# Fitting a helical minibinder to a SleB domain protein

The surface that this binder covered in the models lay mostly along one helix of its target, a cell wall hydrolase SleB domain-containing protein, and ran on into the loop that follows. It offered a mix of polar amides, positive charges and hydrophobic side chains. The binder was a chain of 65 residues folded into three helices.

Target sequence: MKAVLLMAALTFSFQSHATYDAKQIDCIAKNVYFESRGEGTKGMVAVAQVTKNRVNSGTFPDSYCKVVYQSNQFSWVSKRPKVDKTDVAWQTAKNIARVIYYVDLPHDPTYGALYFHSGKEKPYWTKTFKKTTKIQGHTFYKPVTKKI

Starting binder sequence: DEDTEEEVEEAIEKALIELRDLARKNKSPDASAEAVSLALPLFGNGPVTIKELESVMAKIRKALQ

Co-folded model of the target and the binder:
């Protein structure tokens, strides 16, 4: 009986961890999909990388789901849209989310960006944040860091 | 028969975990960058097959020897 209980506890622990990972990946994938489904692969990877940069920044929440669903960060969130699972862009978004979750890109294509916008309408923070790059339809920014 | 979506998704996760572990063991930034560069295009073109995935992983394992 002791060996059976130990094996059951280990199995339960692995299943909980796999469920957590799957949930984080799903949150990344939805953000990539809704923010960048009209972009090419480079633009989708860049959006995913911003999510990872936020998690690693120390100034945003420390999980992907918390970053993606943080109040007033991504406008699609309040609309609660449904994913079209037949959309090829959804499968691409899921795969990019898995890559970003498990591995680090050799070079961050956004140069450490924490923010981005599309189109010509500029959010208020573009007045004070540093533009790092433009990738397809998105322009990427990071806060200015002063060394004291 | 064709692989199920679930079988493909599981294979992708296992491959990416292996890639991560190989990159950690290698400790060379250039080798890790090459490995990721081999894998990334596979995932940018929509659905992935297990055959394609295993072909890419074979190249990655060789590159990281």
């Amino acid at each position: 009986m002791k060996a059976v209980l130990l094996m059951a506890a280990l199995t339960f622990s692995f299943q909980s961890h796999a469920t957590y990972d799957a949930k984080q990946i799903d949150c990344i994938a939805k953000n990539v999909y809704f923010e960048s489904r009209g972009e090419g692969t480079k633009g989708m990877v860049a959006v995913a990388q911003v999510t990872k940069n936020r998690v690693n920044s120390g100034t945003f929440p420390d999980s992907y789901c918390k970053v993606v669903y943080q109040s007033n960060q991504f406008s699609w969130v309040s609309k609660r849209p449904k994913v079209d699972k037949t959309d090829v862009a959804w499968q691409t978004a899921k795969n990019i989310a898995r890559v970003i979750y498990y591995v680090d890109l050799p070079h961050d294509p956004t140069y450490g960006a924490l923010y981005f916008h599309s189109g010509k309408e500029k959010p208020y923070w573009t007045k004070t944040f540093k533009k790092t790059t433009k990738i397809q339809g998105h322009t990427f920014y990071k806060p200015v860091t002063k060394k004291i | 028969d064709e692989d199920t979506e679930e079988e493909v998704e599981e294979a992708i996760e296992k491959a990416l975990i292996e890639l991560r572990d190989l990159a950690r063991k290698n400790k060379s930034p250039d080798a890790s960058a090459e490995a990721v560069s081999l894998a990334l295009p596979l995932f940018g073109n929509g659905p992935v097959t297990i055959k394609e995935l295993e072909s890419v992983m074979a190249k990655i394992r060789k590159a990281l020897q």

At the start, the binder's first helix lay against target Lys94, Arg98, Val99, Tyr102 and Val103. Its second helix and the next loop stretched from target Pro106 past Asn95 to Thr41, Thr92 and Gln91.

All structures here were modeled, so every effect on binding is a prediction rather than a measurement. Each variant was made from, and compared with, the best design up to that point, called the parent sequence.

## The second helix and its loop

The first variant changed binder proline 47 to isoleucine, at a loop position that rested against target Gln91. The predicted effect was strongly negative, and the binder could not be placed reliably on the target. Isoleucine branches close to the backbone and may have suited the turn poorly.

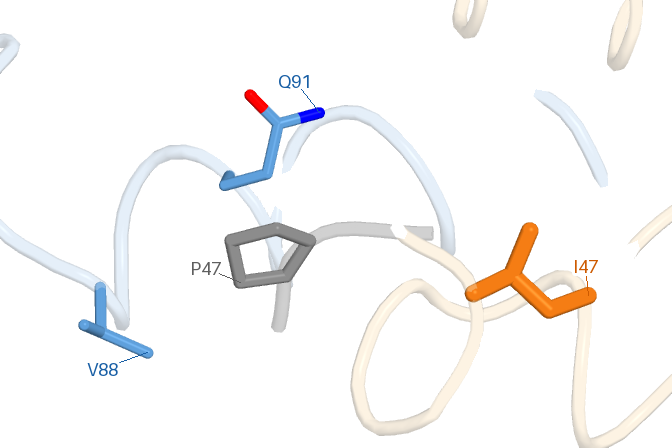
Proline 47 to isoleucine, overlaid on the parent's pose near target Val88 and Gln91, with the old side chain gray, the new one orange and target residues blue. Here and below, any dashes link polar atoms that lie close in one sampled model; the description keeps to bonds found in a majority of the models.

In the binder's second helix, valine 36 to phenylalanine enlarged a side chain that touched target Pro106. This variant was predicted to bind worse. The ring met target Leu105 instead, binder Ala33 lost its contact with Pro106, and binder Gly46 lost its backbone hydrogen bonds to target Thr92 and Asn95. The extra bulk probably disturbed how the whole helix was seated.

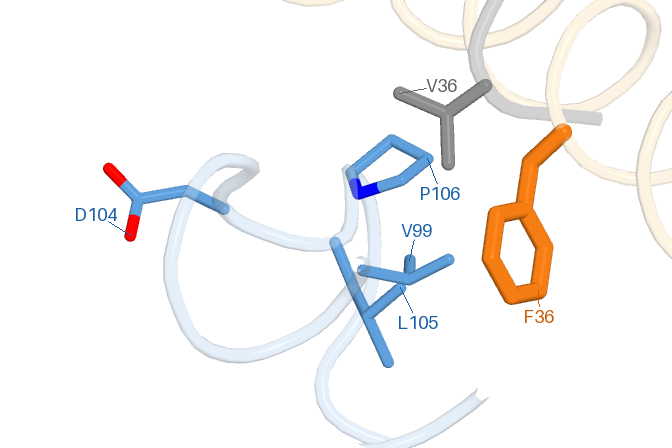
Valine 36 to phenylalanine, with target Val99, Asp104, Leu105 and Pro106.

Glycine 44 to histidine added a side chain where the binder's backbone hydrogen-bonded to target Thr41. The calculation disfavored it. Histidine only grazed target Thr41 and Thr92, and the binder shifted, losing the bond from Gly46 to target Asn95 and the contact of Pro47 with target Gln91. There seemed to be little room for a ring here.

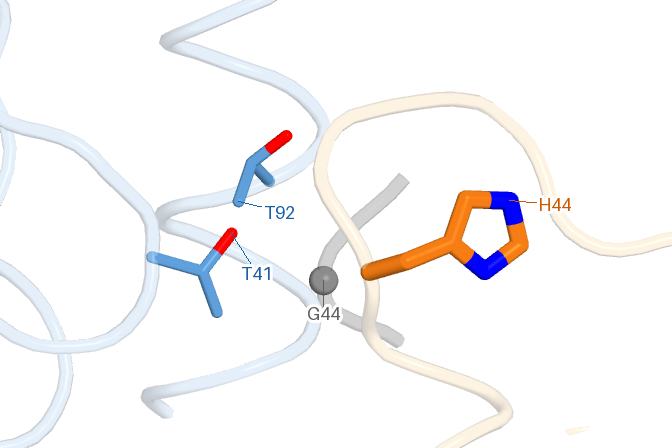
Glycine 44 to histidine, beside target Thr41 and Thr92.

The next variant paired alanine 33 to glycine with valine 48 to leucine. The alanine had sat against target Pro106, while the valine only brushed target Asn95. Predicted binding was greatly reduced, and no dependable arrangement of the complex emerged. Glycine may have loosened the helix, or leucine may have crowded the loop, but their effects could not be separated.

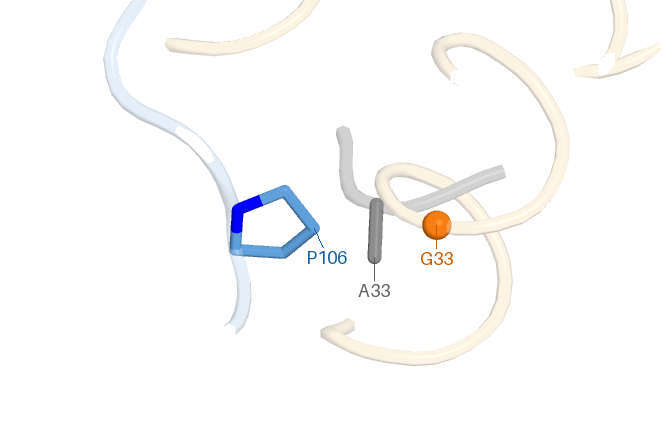
Alanine 33 to glycine, next to target Pro106.

## The middle of the interface and its margins

Leucine 16 to tryptophan altered a residue of the binder's first helix that nestled among target Arg98, Val99 and Tyr102. The substitution was computed to be highly unfavorable. The model gave no trustworthy placement, plausibly because the double ring was too large for the space that leucine filled.

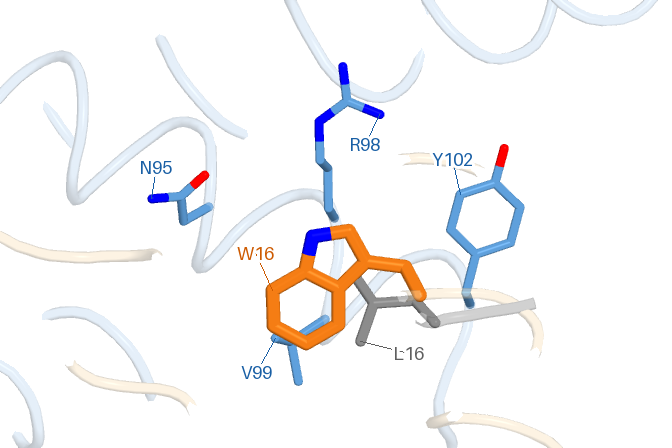
Leucine 16 to tryptophan, among target Asn95, Arg98, Val99 and Tyr102.

With the starting design still the parent sequence, aspartate 30 to alanine was combined with proline 47 to lysine. The aspartate had no consistent target contact, and the proline touched target Gln91. Predicted binding improved, and both substitutions were carried forward. Neither new residue held a steady contact with the target. Binder Glu5 gained a hydrogen bond to target Gln91, while binder Gly46 lost its bond to target Asn95. Alanine's preference for helices or lysine's comfort in water may have helped, though neither could be credited alone. Proline itself was evidently dispensable in this combination.

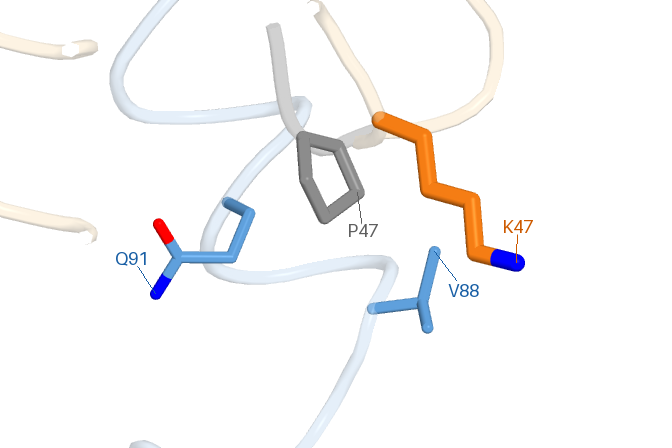
Proline 47 to lysine, near target Val88 and Gln91.

Asparagine 45 to lysine changed a binder residue that made only glancing contact with target Val88 and Thr92. The calculation favored it, and it joined the parent sequence. Lysine touched the same residues just as lightly, but the bond from binder Gly46 to target Asn95 returned. The benefit may therefore have been indirect, coming from the shape of the neighboring loop.

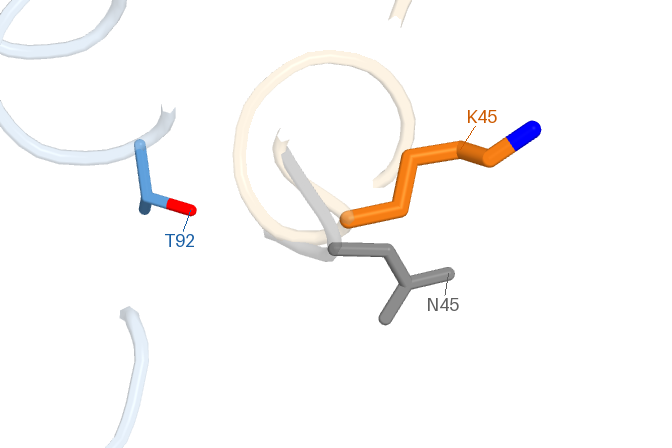
Asparagine 45 to lysine, beside target Thr92.

Leucine 16 to phenylalanine replaced a side chain that by now touched target Val103 as well as Arg98, Val99 and Tyr102. The variant was predicted to bind much worse, and its position on the target was uncertain. Phenylalanine is also hydrophobic, which suggests that size and shape mattered at this site.

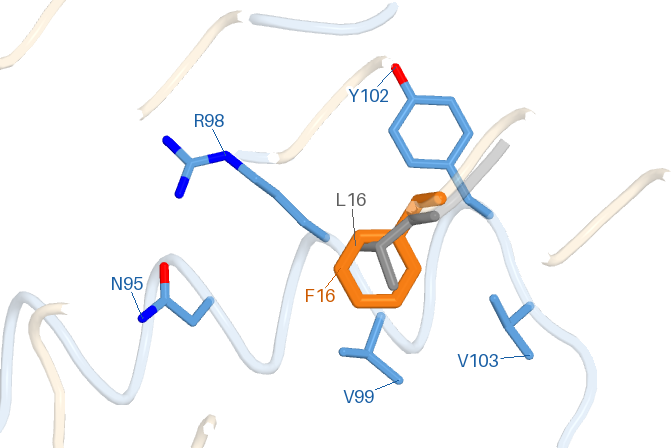
Leucine 16 to phenylalanine, overlaid on the parent's pose with target Asn95, Arg98, Val99, Tyr102 and Val103.

Against that same target patch, leucine 16 to proline had a large negative predicted effect. Again the model settled on no reliable complex. Proline lacks the backbone amide hydrogen that a helix needs, so it probably distorted the first helix while also giving up leucine's reach.

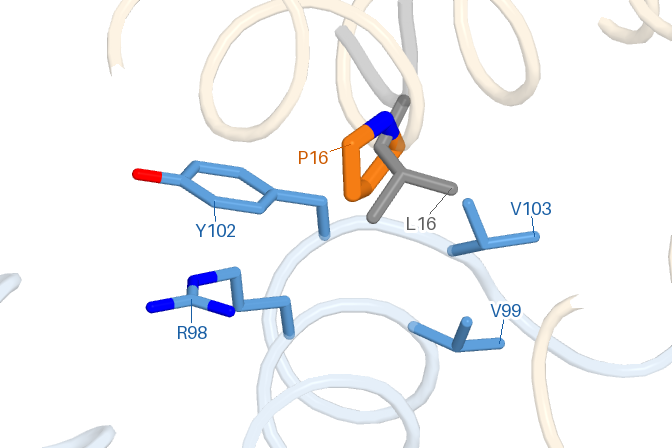
Leucine 16 to proline, overlaid on the parent's pose with target Arg98, Val99, Tyr102 and Val103.

In the binder's third helix, alanine 63 to isoleucine changed a residue with no lasting target contact. It was computed to be favorable and was kept. Isoleucine also stayed clear of the target, so the contacts did not explain the gain. Better packing within the binder is one possibility.

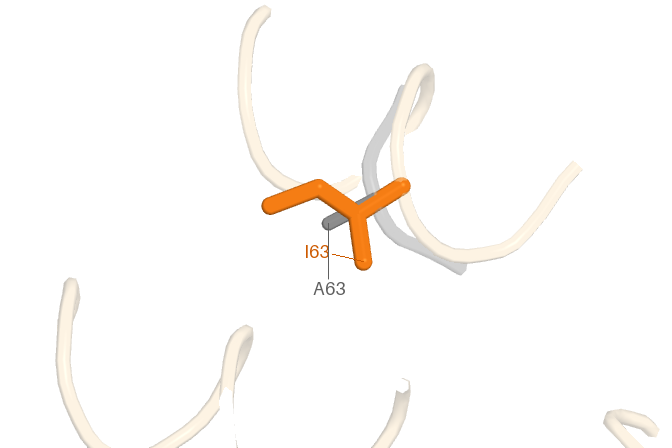
Alanine 63 to isoleucine, with no target residue close enough to be drawn.

## The stretch from target Thr92 to Pro106

Phenylalanine 43 to leucine trimmed a second-helix side chain that lay on target Asn95 and Val99. The predicted effect was positive, making this variant the parent sequence. Leucine stayed against Asn95 and added a backbone hydrogen bond to it. Binder Ser32 now met target Pro106, binder Leu40 met target Val45, and the backbone of binder Gly44 bonded to target Thr92, although binder Val36 let go of Pro106. The smaller side chain may have allowed the helix to settle closer.

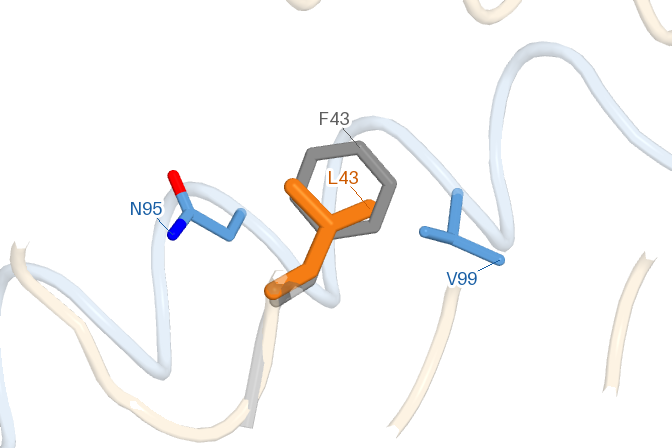
Phenylalanine 43 to leucine, with target Asn95 and Val99.

Alanine 33 to valine put a little more bulk where the binder touched target Pro106. Predicted binding was essentially unchanged, and the parent sequence kept alanine. Valine preserved the contact and binder Val36 regained its own with Pro106, so this edge seemed to tolerate extra packing without rewarding it.

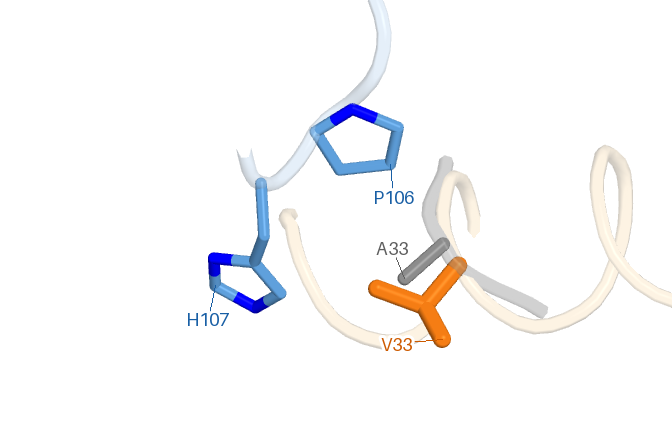
Alanine 33 to valine, near target Pro106 and His107.

Glycine 46 to tryptophan changed the binder loop residue whose backbone bonded to target Thr92 and Asn95. The calculation strongly disfavored it. Tryptophan leaned on target Val88, but those bonds disappeared. The second helix gained some hydrophobic contacts, while binder Glu5, Leu16 and Ser32 lost their links to target Gln91, Val103 and Pro106, respectively. Glycine probably permitted a close backbone approach that the added packing could not replace.

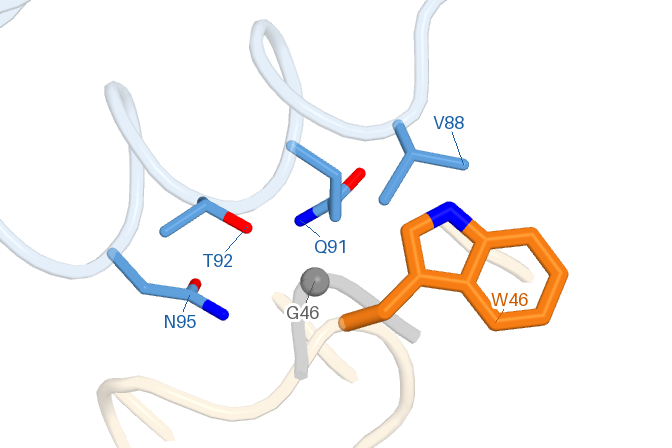
Glycine 46 to tryptophan, with target Val88, Gln91, Thr92 and Asn95.

Leucine 43 to glutamine put a polar side chain on the binder residue that both touched and hydrogen-bonded to target Asn95. Predicted binding was sharply reduced. Glutamine lay against target Ile96 and Val99 instead. The hydrogen bonds from binder Glu5 to target Gln91 and from binder Gly44 to target Thr92 were lost, as was the contact of binder Leu16 with target Val103. Placing an amide among hydrophobic groups was likely costly.

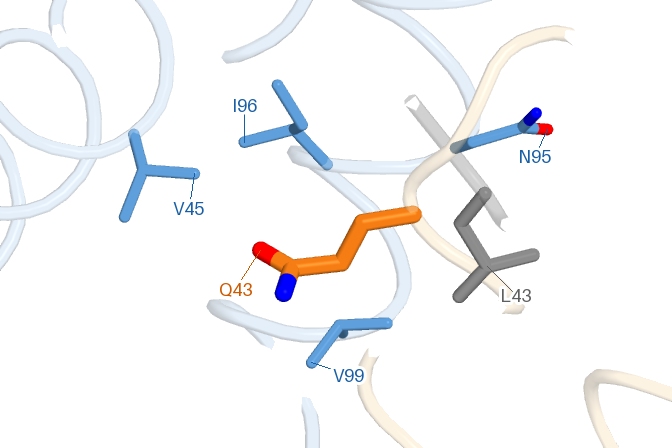
Leucine 43 to glutamine, among target Val45, Asn95, Ile96 and Val99.

Valine 36 to isoleucine added one carbon to a binder side chain that now rested on target Leu105. The predicted effect was about neutral, so valine stayed. Isoleucine reached target Val103 and Pro106 as well as Leu105. It apparently fitted where phenylalanine had been too bulky, yet the wider contact brought no clear advantage.

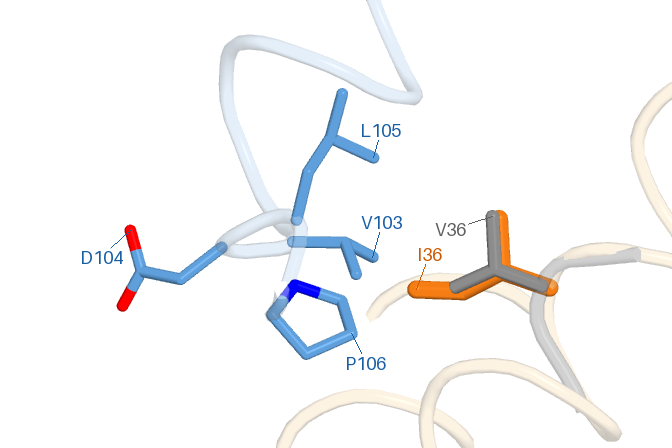
Valine 36 to isoleucine, beside target Val103, Asp104, Leu105 and Pro106.

Leucine 43 to tyrosine placed an aromatic ring at the binder's contact with target Asn95. This variant was predicted to bind far worse. Like the original phenylalanine, tyrosine lay on target Asn95 and Val99 without the backbone hydrogen bond. Surrounding contacts were rearranged: binder Leu40 traded target Val45 for Leu105, for example, and binder Leu16 lost target Val103. The ring may have displaced the helix, with its hydroxyl adding a polar group to accommodate.

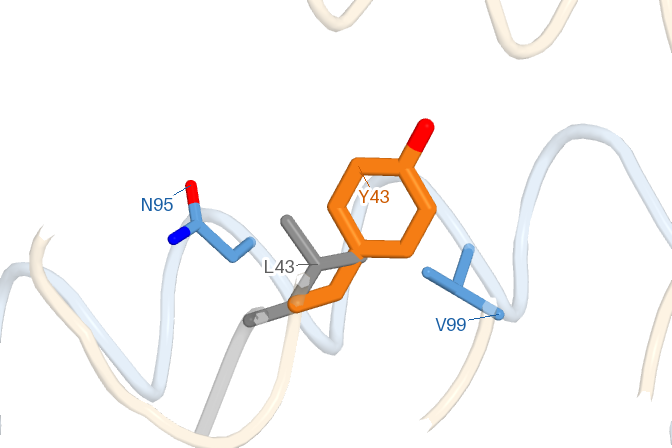
Leucine 43 to tyrosine, with target Asn95 and Val99.

## The interface as a whole

The best design carried aspartate 30 to alanine, phenylalanine 43 to leucine, asparagine 45 to lysine, proline 47 to lysine and alanine 63 to isoleucine. It was predicted to bind far better than the start, and its interface was modeled with confidence.

Final binder sequence: DEDTEEEVEEAIEKALIELRDLARKNKSPAASAEAVSLALPLLGKGKVTIKELESVMAKIRKILQ

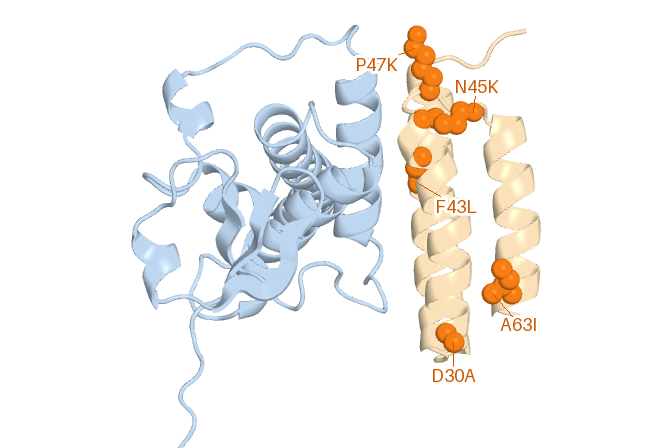
The whole final complex, with the target pale blue, the binder pale orange and side chains that differ from the start as orange spheres.

The predictions favored a binder anchored by two leucines, with Leu16 against target Arg98, Val99, Tyr102 and Val103, and Leu43 against target Asn95. They disfavored aromatic rings at either position, proline at 16 and glutamine at 43. They also favored glycine over the bulky replacements tried at binder positions 44 and 46, where the backbone bonded to target Thr92 and, from Gly46, to Asn95.

Around this core, binder Glu5 and Glu9 formed salt bridges with target Lys94, and Glu9 also paired with target Arg98. Binder Glu13, Ile17 and Arg20 surrounded target Tyr102, while binder Leu19 and Leu40 covered target valines. These positions were never varied, so their value is inferred from the structure alone.

Near target Leu105 and Pro106, modest hydrophobic side chains were enough: alanine or valine at binder position 33, and valine or isoleucine, but not phenylalanine, at 36. At the rim, the calculation favored lysine at binder position 45 and accepted it at 47 alongside Ala30, whereas isoleucine at 47 was strongly disfavored. Overall, the predictions favored medium-sized aliphatic side chains on the binding face, with glycine where the binder's backbone needed to come close to the target.